Side-chain replacements in an antibody Fv against a Fructobacillus acetyltransferase

The target is an acetyltransferase from Fructobacillus: MTITAKPGFFYYEQDGEKMGEVSYLTEDHGQVFTLYHTYVDPSLRGQNIAKNLVDAVVEKARNENKKVRPACRYAAVLFRRFPDDYADVALPAAEGHNKDSSAT

The starting Fv, with each chain numbered sequentially, is: VH: EVQLLESGGGLVQPGGSLRLSCAASGFTFRKYTMSWVRQAPGKGLEWVSSILAYTDEIYYADSVKGRFTISRDNSKNTLYLQMNSLRAEDTAVYYCARAADLSFDIGNAFGVWGQGTTVTVSS VL: QAVLTQPASLSASPGASASLTCTLRSGIRVGDRIIYWYQQKPGSPPQYLLRYYDDSYKQQGSGVPSRFSGSKDASANAGILLISGLQSEDEADYYCMIAYVYSAVFGGGTKLTVL

Computed backbone of the complex, before any changes:
């Protein structure tokens, strides 16, 4: 069971089934990862999978000298609860990102 | 073989309602993000709404938010679009689309397309 | 400013190559995005052609000939659909698309004419 990186997401797979995923978009001329979605299968609750997925995005941001905007509820709570762990990458959650889908 | 069959289109007056259906077969329905994309006569493609795999998280284009409701019934392998308060600018062919793979990324959402069903909103 | 800009039309000869561009607006770097491409022939639904992020992450749609390929031009901030060995059946409308936060955005489409 491993966390796999793809452009725009990391996922956790068990026996060929995707059991968790974190999704992000690169914004602000390549300087920001906006982390907008986190999912973990309910059968895996209590195994820190969601945190491990978010931390994979955070580590990618660190390696690329980028910031992370926690635009999903789980990531926003995580960054607020552990501010020292994420201080080097954390941006405020933007008010508009979590309320509406907007293409233009 | 993956198949998507839309139905429920028709002629309706402004302010009216329609419910579109998309019958799906040939894949495990709940594992794929499903979407509606529309195309007005002589115009380009416009994304309308998506419902994500597994979680059923829902997103709408600004142009339809508050008027349209996407849903799915995994036991019937059917995607729905309830369209209320219809306007002339909603006139289009409405396509059902399935994700290309099992990613939650909305960008992958249009891997397989149905034939479409036509909605005409005219007084 | 439109999120994605495509030229309205393009003409090319049978057997030649056509490069269809999809330019992203300022603030969105093409290198950071997966570019999706769709073909639509008159009277038919769109068909998924391919997606391209880079050479290590790309996908050809089912049944799509290998003469269709994706690339990027970073200096123009554009995704590219290359069609080599043009055939008369390649005459169609071509749309690019990217994911946006909680949405998907299509380009306006390019009508390719094969003369």

Every structure and outcome described here is computed, and none is measured.

(1) With light V101->T, predicted binding is essentially unchanged. In CDR-L3, valine rests against target L25, T34 and Y36, whereas threonine hydrogen-bonds to target E27. The pose shifts, bringing CDR-H2 to target K99 and D100 but separating light I34 from target P7. Gains and losses may cancel, and the starting Fv remains the parent sequence.

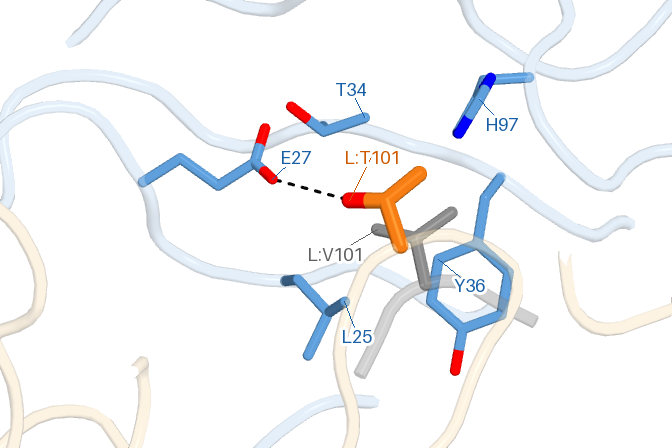
Light V101->T near target L25, E27, T34 and Y36, with the old side chain gray, the new one orange and target residues blue. Throughout, dashed lines are the polar contacts of just the one model drawn; the text follows the consensus of the predictions, so the two can differ.

(2) The light Y53->I variant ranks far lower and is dropped. The CDR-L2 tyrosine lies against target P7, but with isoleucine no reliable complex is modelled. Aromatic rings stack well on proline, which a branched aliphatic side chain probably cannot imitate.

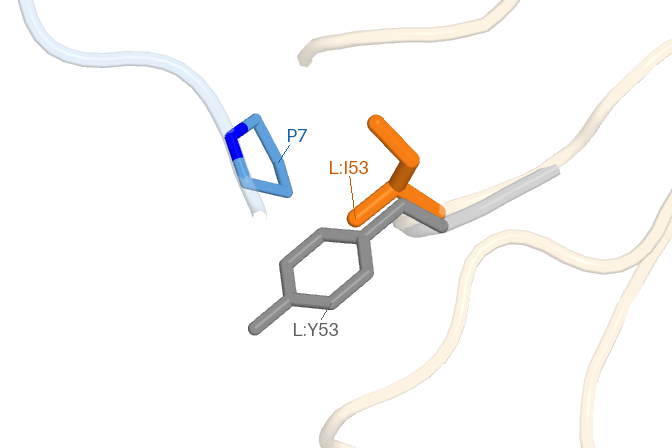
Light Y53->I beside target P7, overlaid on the parent pose.

(3) Light I34->W improves predicted binding. Both side chains reach target P7 from CDR-L1, but tryptophan adds a hydrogen bond to its backbone, a plausible source of the gain. In the shifted pose, heavy D105 meets target F9, although light G27 loses a backbone hydrogen bond to target H29 and light R51 nears the like-charged target K6. This variant becomes the parent sequence.

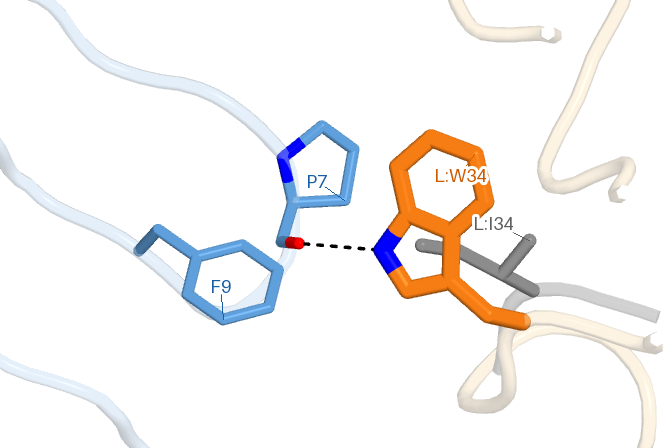
Light I34->W with target P7 and F9.

(4) Heavy Y54->R with heavy F104->T ranks about level with the parent sequence. In CDR-H2, position 54 trades packing against target Y39 for a salt bridge to target E17. In CDR-H3, threonine hydrogen-bonds to target E21 but lacks the phenylalanine's packing across target E21, H37 and Y39. Polar contacts may compensate for the lost aromatic surface. Neither replacement is kept.

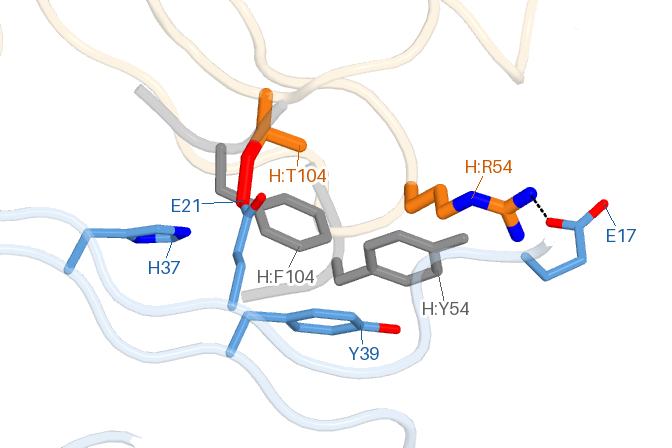
Heavy Y54->R and F104->T with target E17, E21, H37 and Y39.

(5) Combining light G27->Q, Y57->I and Y100->A leaves predicted binding about the same. As the pose shifts, glutamine makes fuller contact with target H29 than glycine does, while isoleucine keeps the tyrosine's contact with target P7 but not K6. Light position 100 only grazes target L25 in either form. The parent sequence stands.

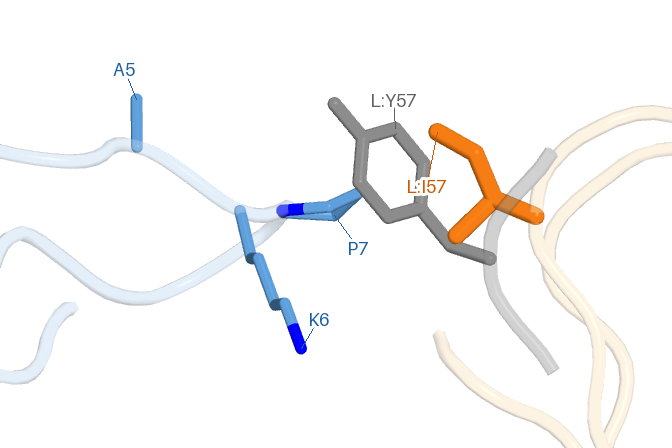
Light Y57->I near target A5, K6 and P7.

(6) A variant carrying light D32->Y, W34->M and Y57->L is predicted to bind far more weakly and is discarded. In the parent sequence, these positions respectively contact target T26, P7, and the K6–P7 pair. Methionine cannot donate the indole's hydrogen bond, but without a dependable pose the loss cannot be assigned to any one replacement.

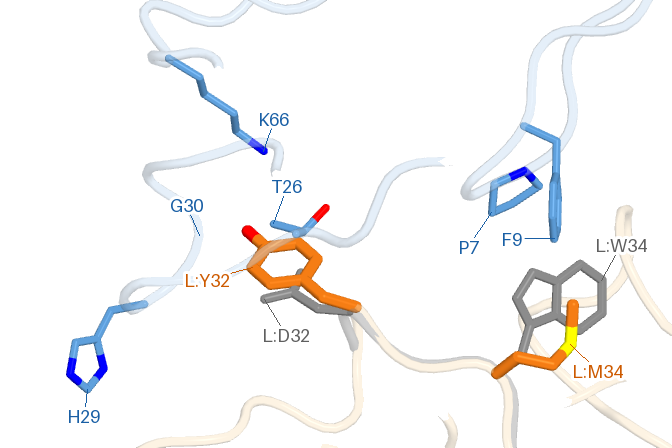
Light D32->Y and W34->M overlaid on the parent pose, near target P7, F9, T26 and H29.

(7) Light W34->P together with light Y102->R greatly reduces predicted binding. Proline loses the tryptophan's packing and hydrogen bond at target P7. Arginine lies against target Y36, giving up the tyrosine's hydrogen bond to the target A71 backbone, and the pose shifts. Losing the hold on P7 is a plausible cause, though either replacement may contribute. Both are set aside.

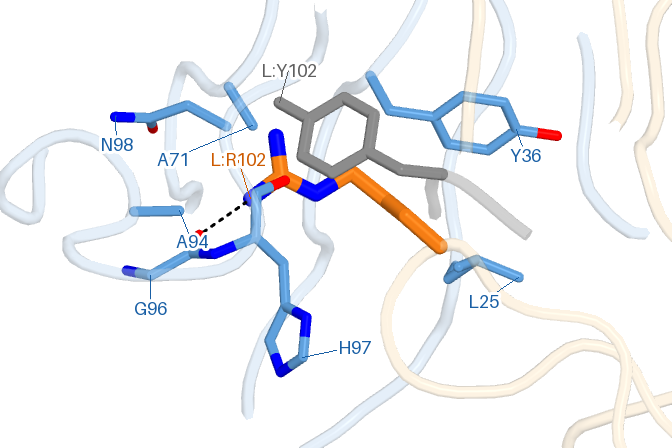
Light Y102->R among target L25, Y36, A71 and H97.

(8) With heavy S103->Y, light Y57->I and light V105->W, the design ranks far lower and is not retained. Beforehand, heavy S103 skims target F9, K18 and E21, and light V105 makes no stable target contact; afterwards, the Fv cannot be placed reliably. Because light Y57->I is tolerated in variant 5, crowding by one or both new aromatic residues seems the likelier explanation.

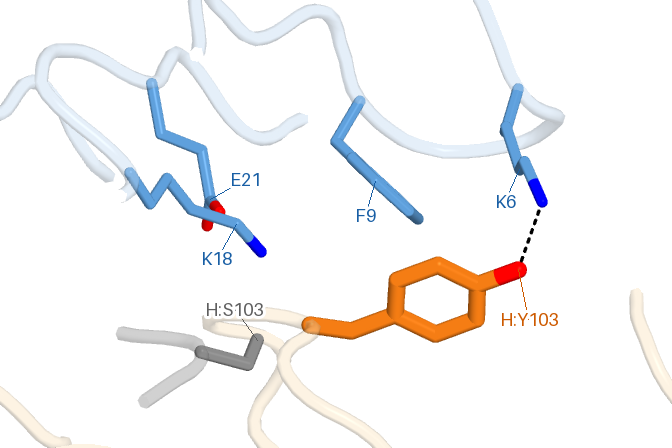
Heavy S103->Y near target K6, F9, K18 and E21.

(9) For heavy D105->E, light R29->E and light Y53->R together, predicted binding is sharply reduced. The original residues respectively touch target F9 and Y36, H29, and P7, while the variant's pose is too uncertain to interpret. Removing the ring at light position 53 echoes variant 2, but the other replacements may also matter. The parent sequence is retained.

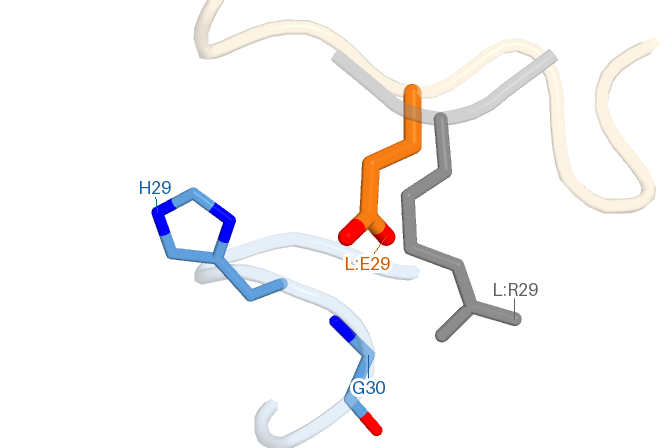
Light R29->E overlaid on the parent pose, beside target H29 and G30.

(10) Pairing light W34->V with light V101->H gives much weaker predicted binding, and neither is kept. The small valine scarcely reaches target P7 and lacks the tryptophan's hydrogen bond. In a shifted pose, histidine exchanges packing on target L25, T34 and Y36 for a hydrogen bond to target E27. A similar exchange is neutral in variant 1, which points tentatively to the missing tryptophan.

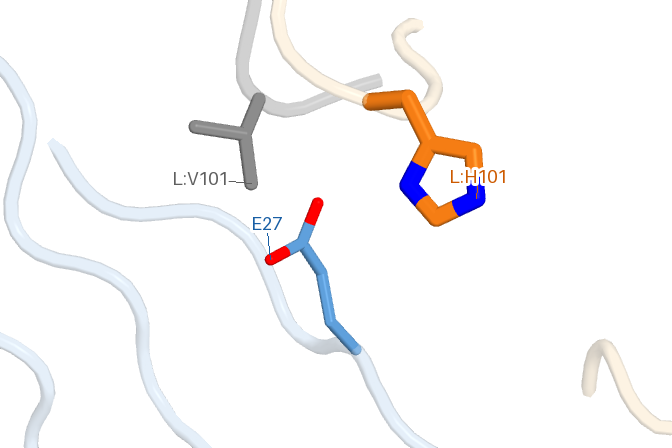
Light V101->H near target E27, with the parent binder overlaid on the new pose.

(11) The light Y100->R variant is predicted to bind more tightly. Where tyrosine merely brushes target L25, arginine reaches target D100 and forms a salt bridge, which probably explains the gain. Neighbouring light Y102 also acquires a hydrogen bond to the target Y36 backbone. The replacement is carried forward.

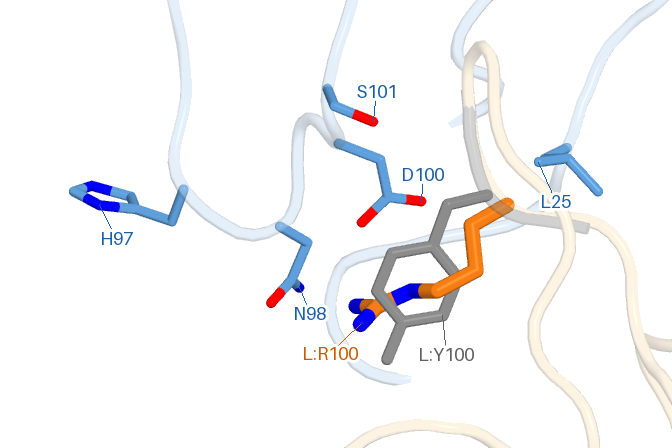
Light Y100->R with target L25, H97 and D100.

(12) Heavy Y59->T makes no appreciable difference to predicted binding and is not adopted. This CDR-H2 tyrosine has no persistent target contact, and threonine only just reaches target S102, consistent with a peripheral position.

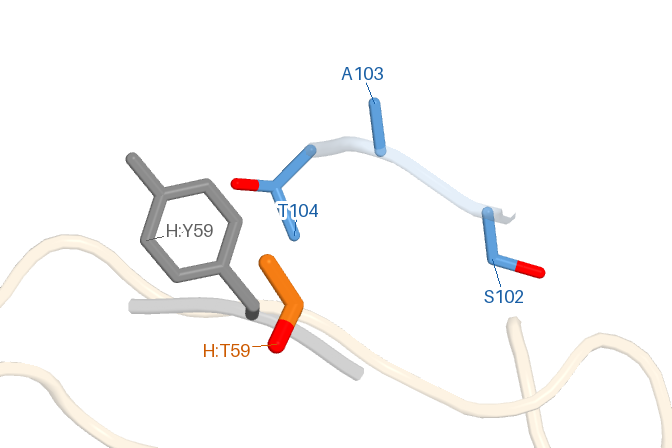
Heavy Y59->T near target S102, A103 and T104.

(13) Heavy I58->T plus heavy G107->H ranks higher and becomes the parent sequence. Neither original residue contacts the target steadily. Threonine lightly touches target S101 and S102, while histidine, in CDR-H3, settles against target Y36. The pose shifts: heavy S103 hydrogen-bonds to target E21, heavy F104 moves its packing from target E21 to M19 and G20, and heavy Y54 leaves target Y39. The histidine makes the more substantial new contact, but no variant separates the two replacements.

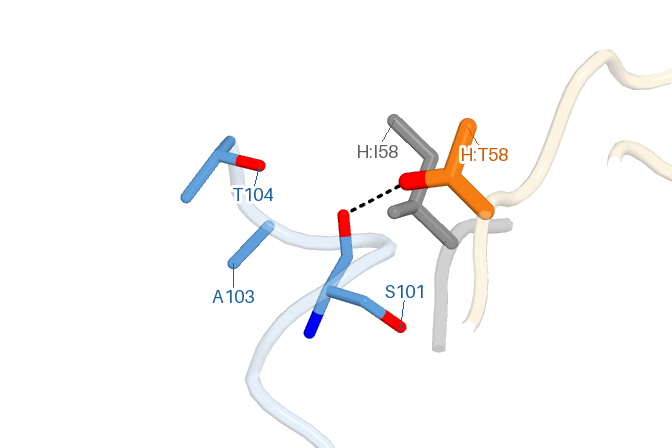
Heavy I58->T near target S101, A103 and T104.

(14) With light Y53->W, A99->F and R100->Q, predicted binding is improved, and all three are kept. Tryptophan preserves an aromatic face against target P7. Light positions 99 and 100 only graze target L25 before and after; the arginine's salt bridge is already absent from the parent pose. Light V101 loses its packing on target L25. These contacts do not explain the gain.

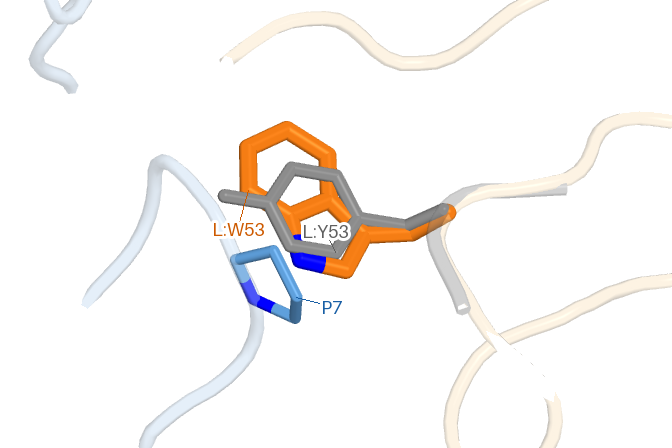
Light Y53->W beside target P7.

(15) After heavy L52->F, predicted binding is effectively unchanged. The CDR-H2 leucine contacts target H37, and phenylalanine extends this to target Y39. Heavy D105 and I106 also gain contacts, yet the added interactions bring no evident benefit, and leucine stays.

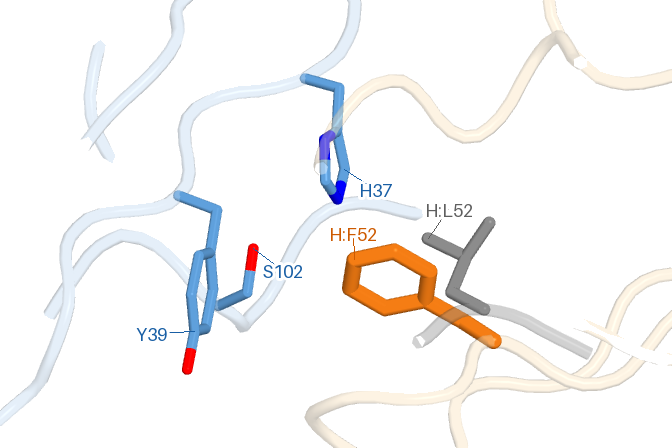
Heavy L52->F with target H37, Y39 and S102.

(16) The heavy D105->H variant ranks alongside the parent sequence and does not replace it. Aspartate hydrogen-bonds to target S23 and Y36 but sits near the negatively charged target E21. Histidine gives up those bonds and lies against target F9, E21 and S23. Relief of charge repulsion may offset the lost hydrogen bonds.

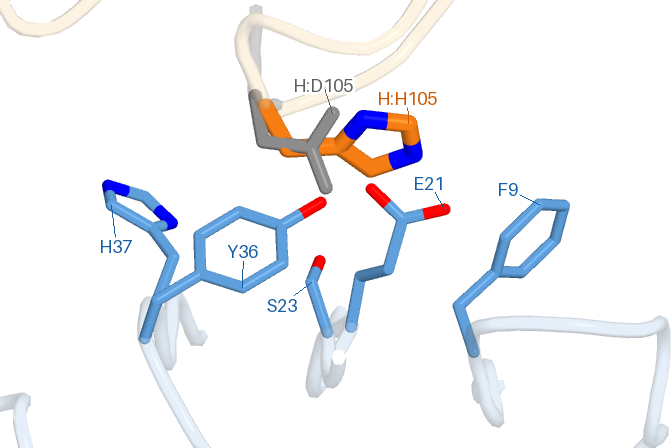
Heavy D105->H among target F9, E21, S23, Y36 and H37.

Variant 14 is the best overall, ranking far higher than the start with a confidently modelled interface. It carries heavy I58->T and G107->H, and light I34->W, Y53->W, A99->F and Y100->Q.

Its sequence is: VH: EVQLLESGGGLVQPGGSLRLSCAASGFTFRKYTMSWVRQAPGKGLEWVSSILAYTDETYYADSVKGRFTISRDNSKNTLYLQMNSLRAEDTAVYYCARAADLSFDIHNAFGVWGQGTTVTVSS VL: QAVLTQPASLSASPGASASLTCTLRSGIRVGDRWIYWYQQKPGSPPQYLLRYWDDSYKQQGSGVPSRFSGSKDASANAGILLISGLQSEDEADYYCMIFQVYSAVFGGGTKLTVL

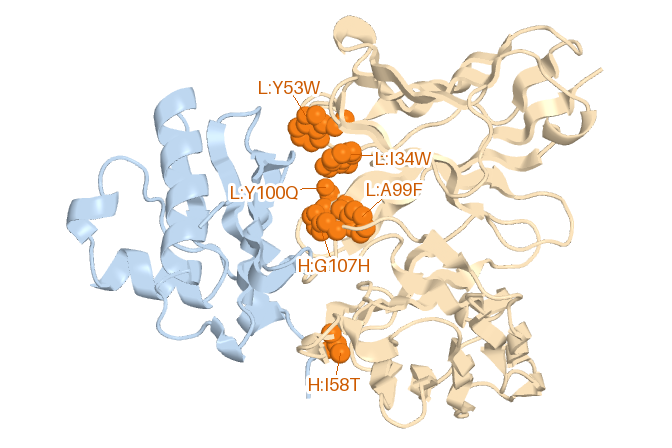
The final complex, with the target pale blue, the binder pale orange and side chains that differ from the start as orange spheres.

The predictions favor aromatic side chains around target P7: tryptophan at light 34, which also hydrogen-bonds to the backbone, and tyrosine or tryptophan at light 53. Light Y57 completes this patch, while light R29, D32 and R33 hold the target stretch from L25 to G30.

Across the target's strands, the favored design places heavy F104 over target K18 to E21 and Y39, and heavy H107 against target F9, L25 and Y36. Heavy D105 supplies hydrogen bonds nearby, and light V101 and Y102 add packing at target Y36. There is some latitude here, since heavy 105 accepts histidine, light 101 accepts threonine, and heavy 104 accepts threonine alongside heavy Y54->R.

The predictions chiefly disfavor removing the ring at light 34 or 53, as every variant that does so ranks far lower, although most carry other replacements too. Adding bulky aromatics at heavy 103 and light 105 together also appears unfavorable, and extra contacts alone, as at heavy 52, do not ensure tighter predicted binding.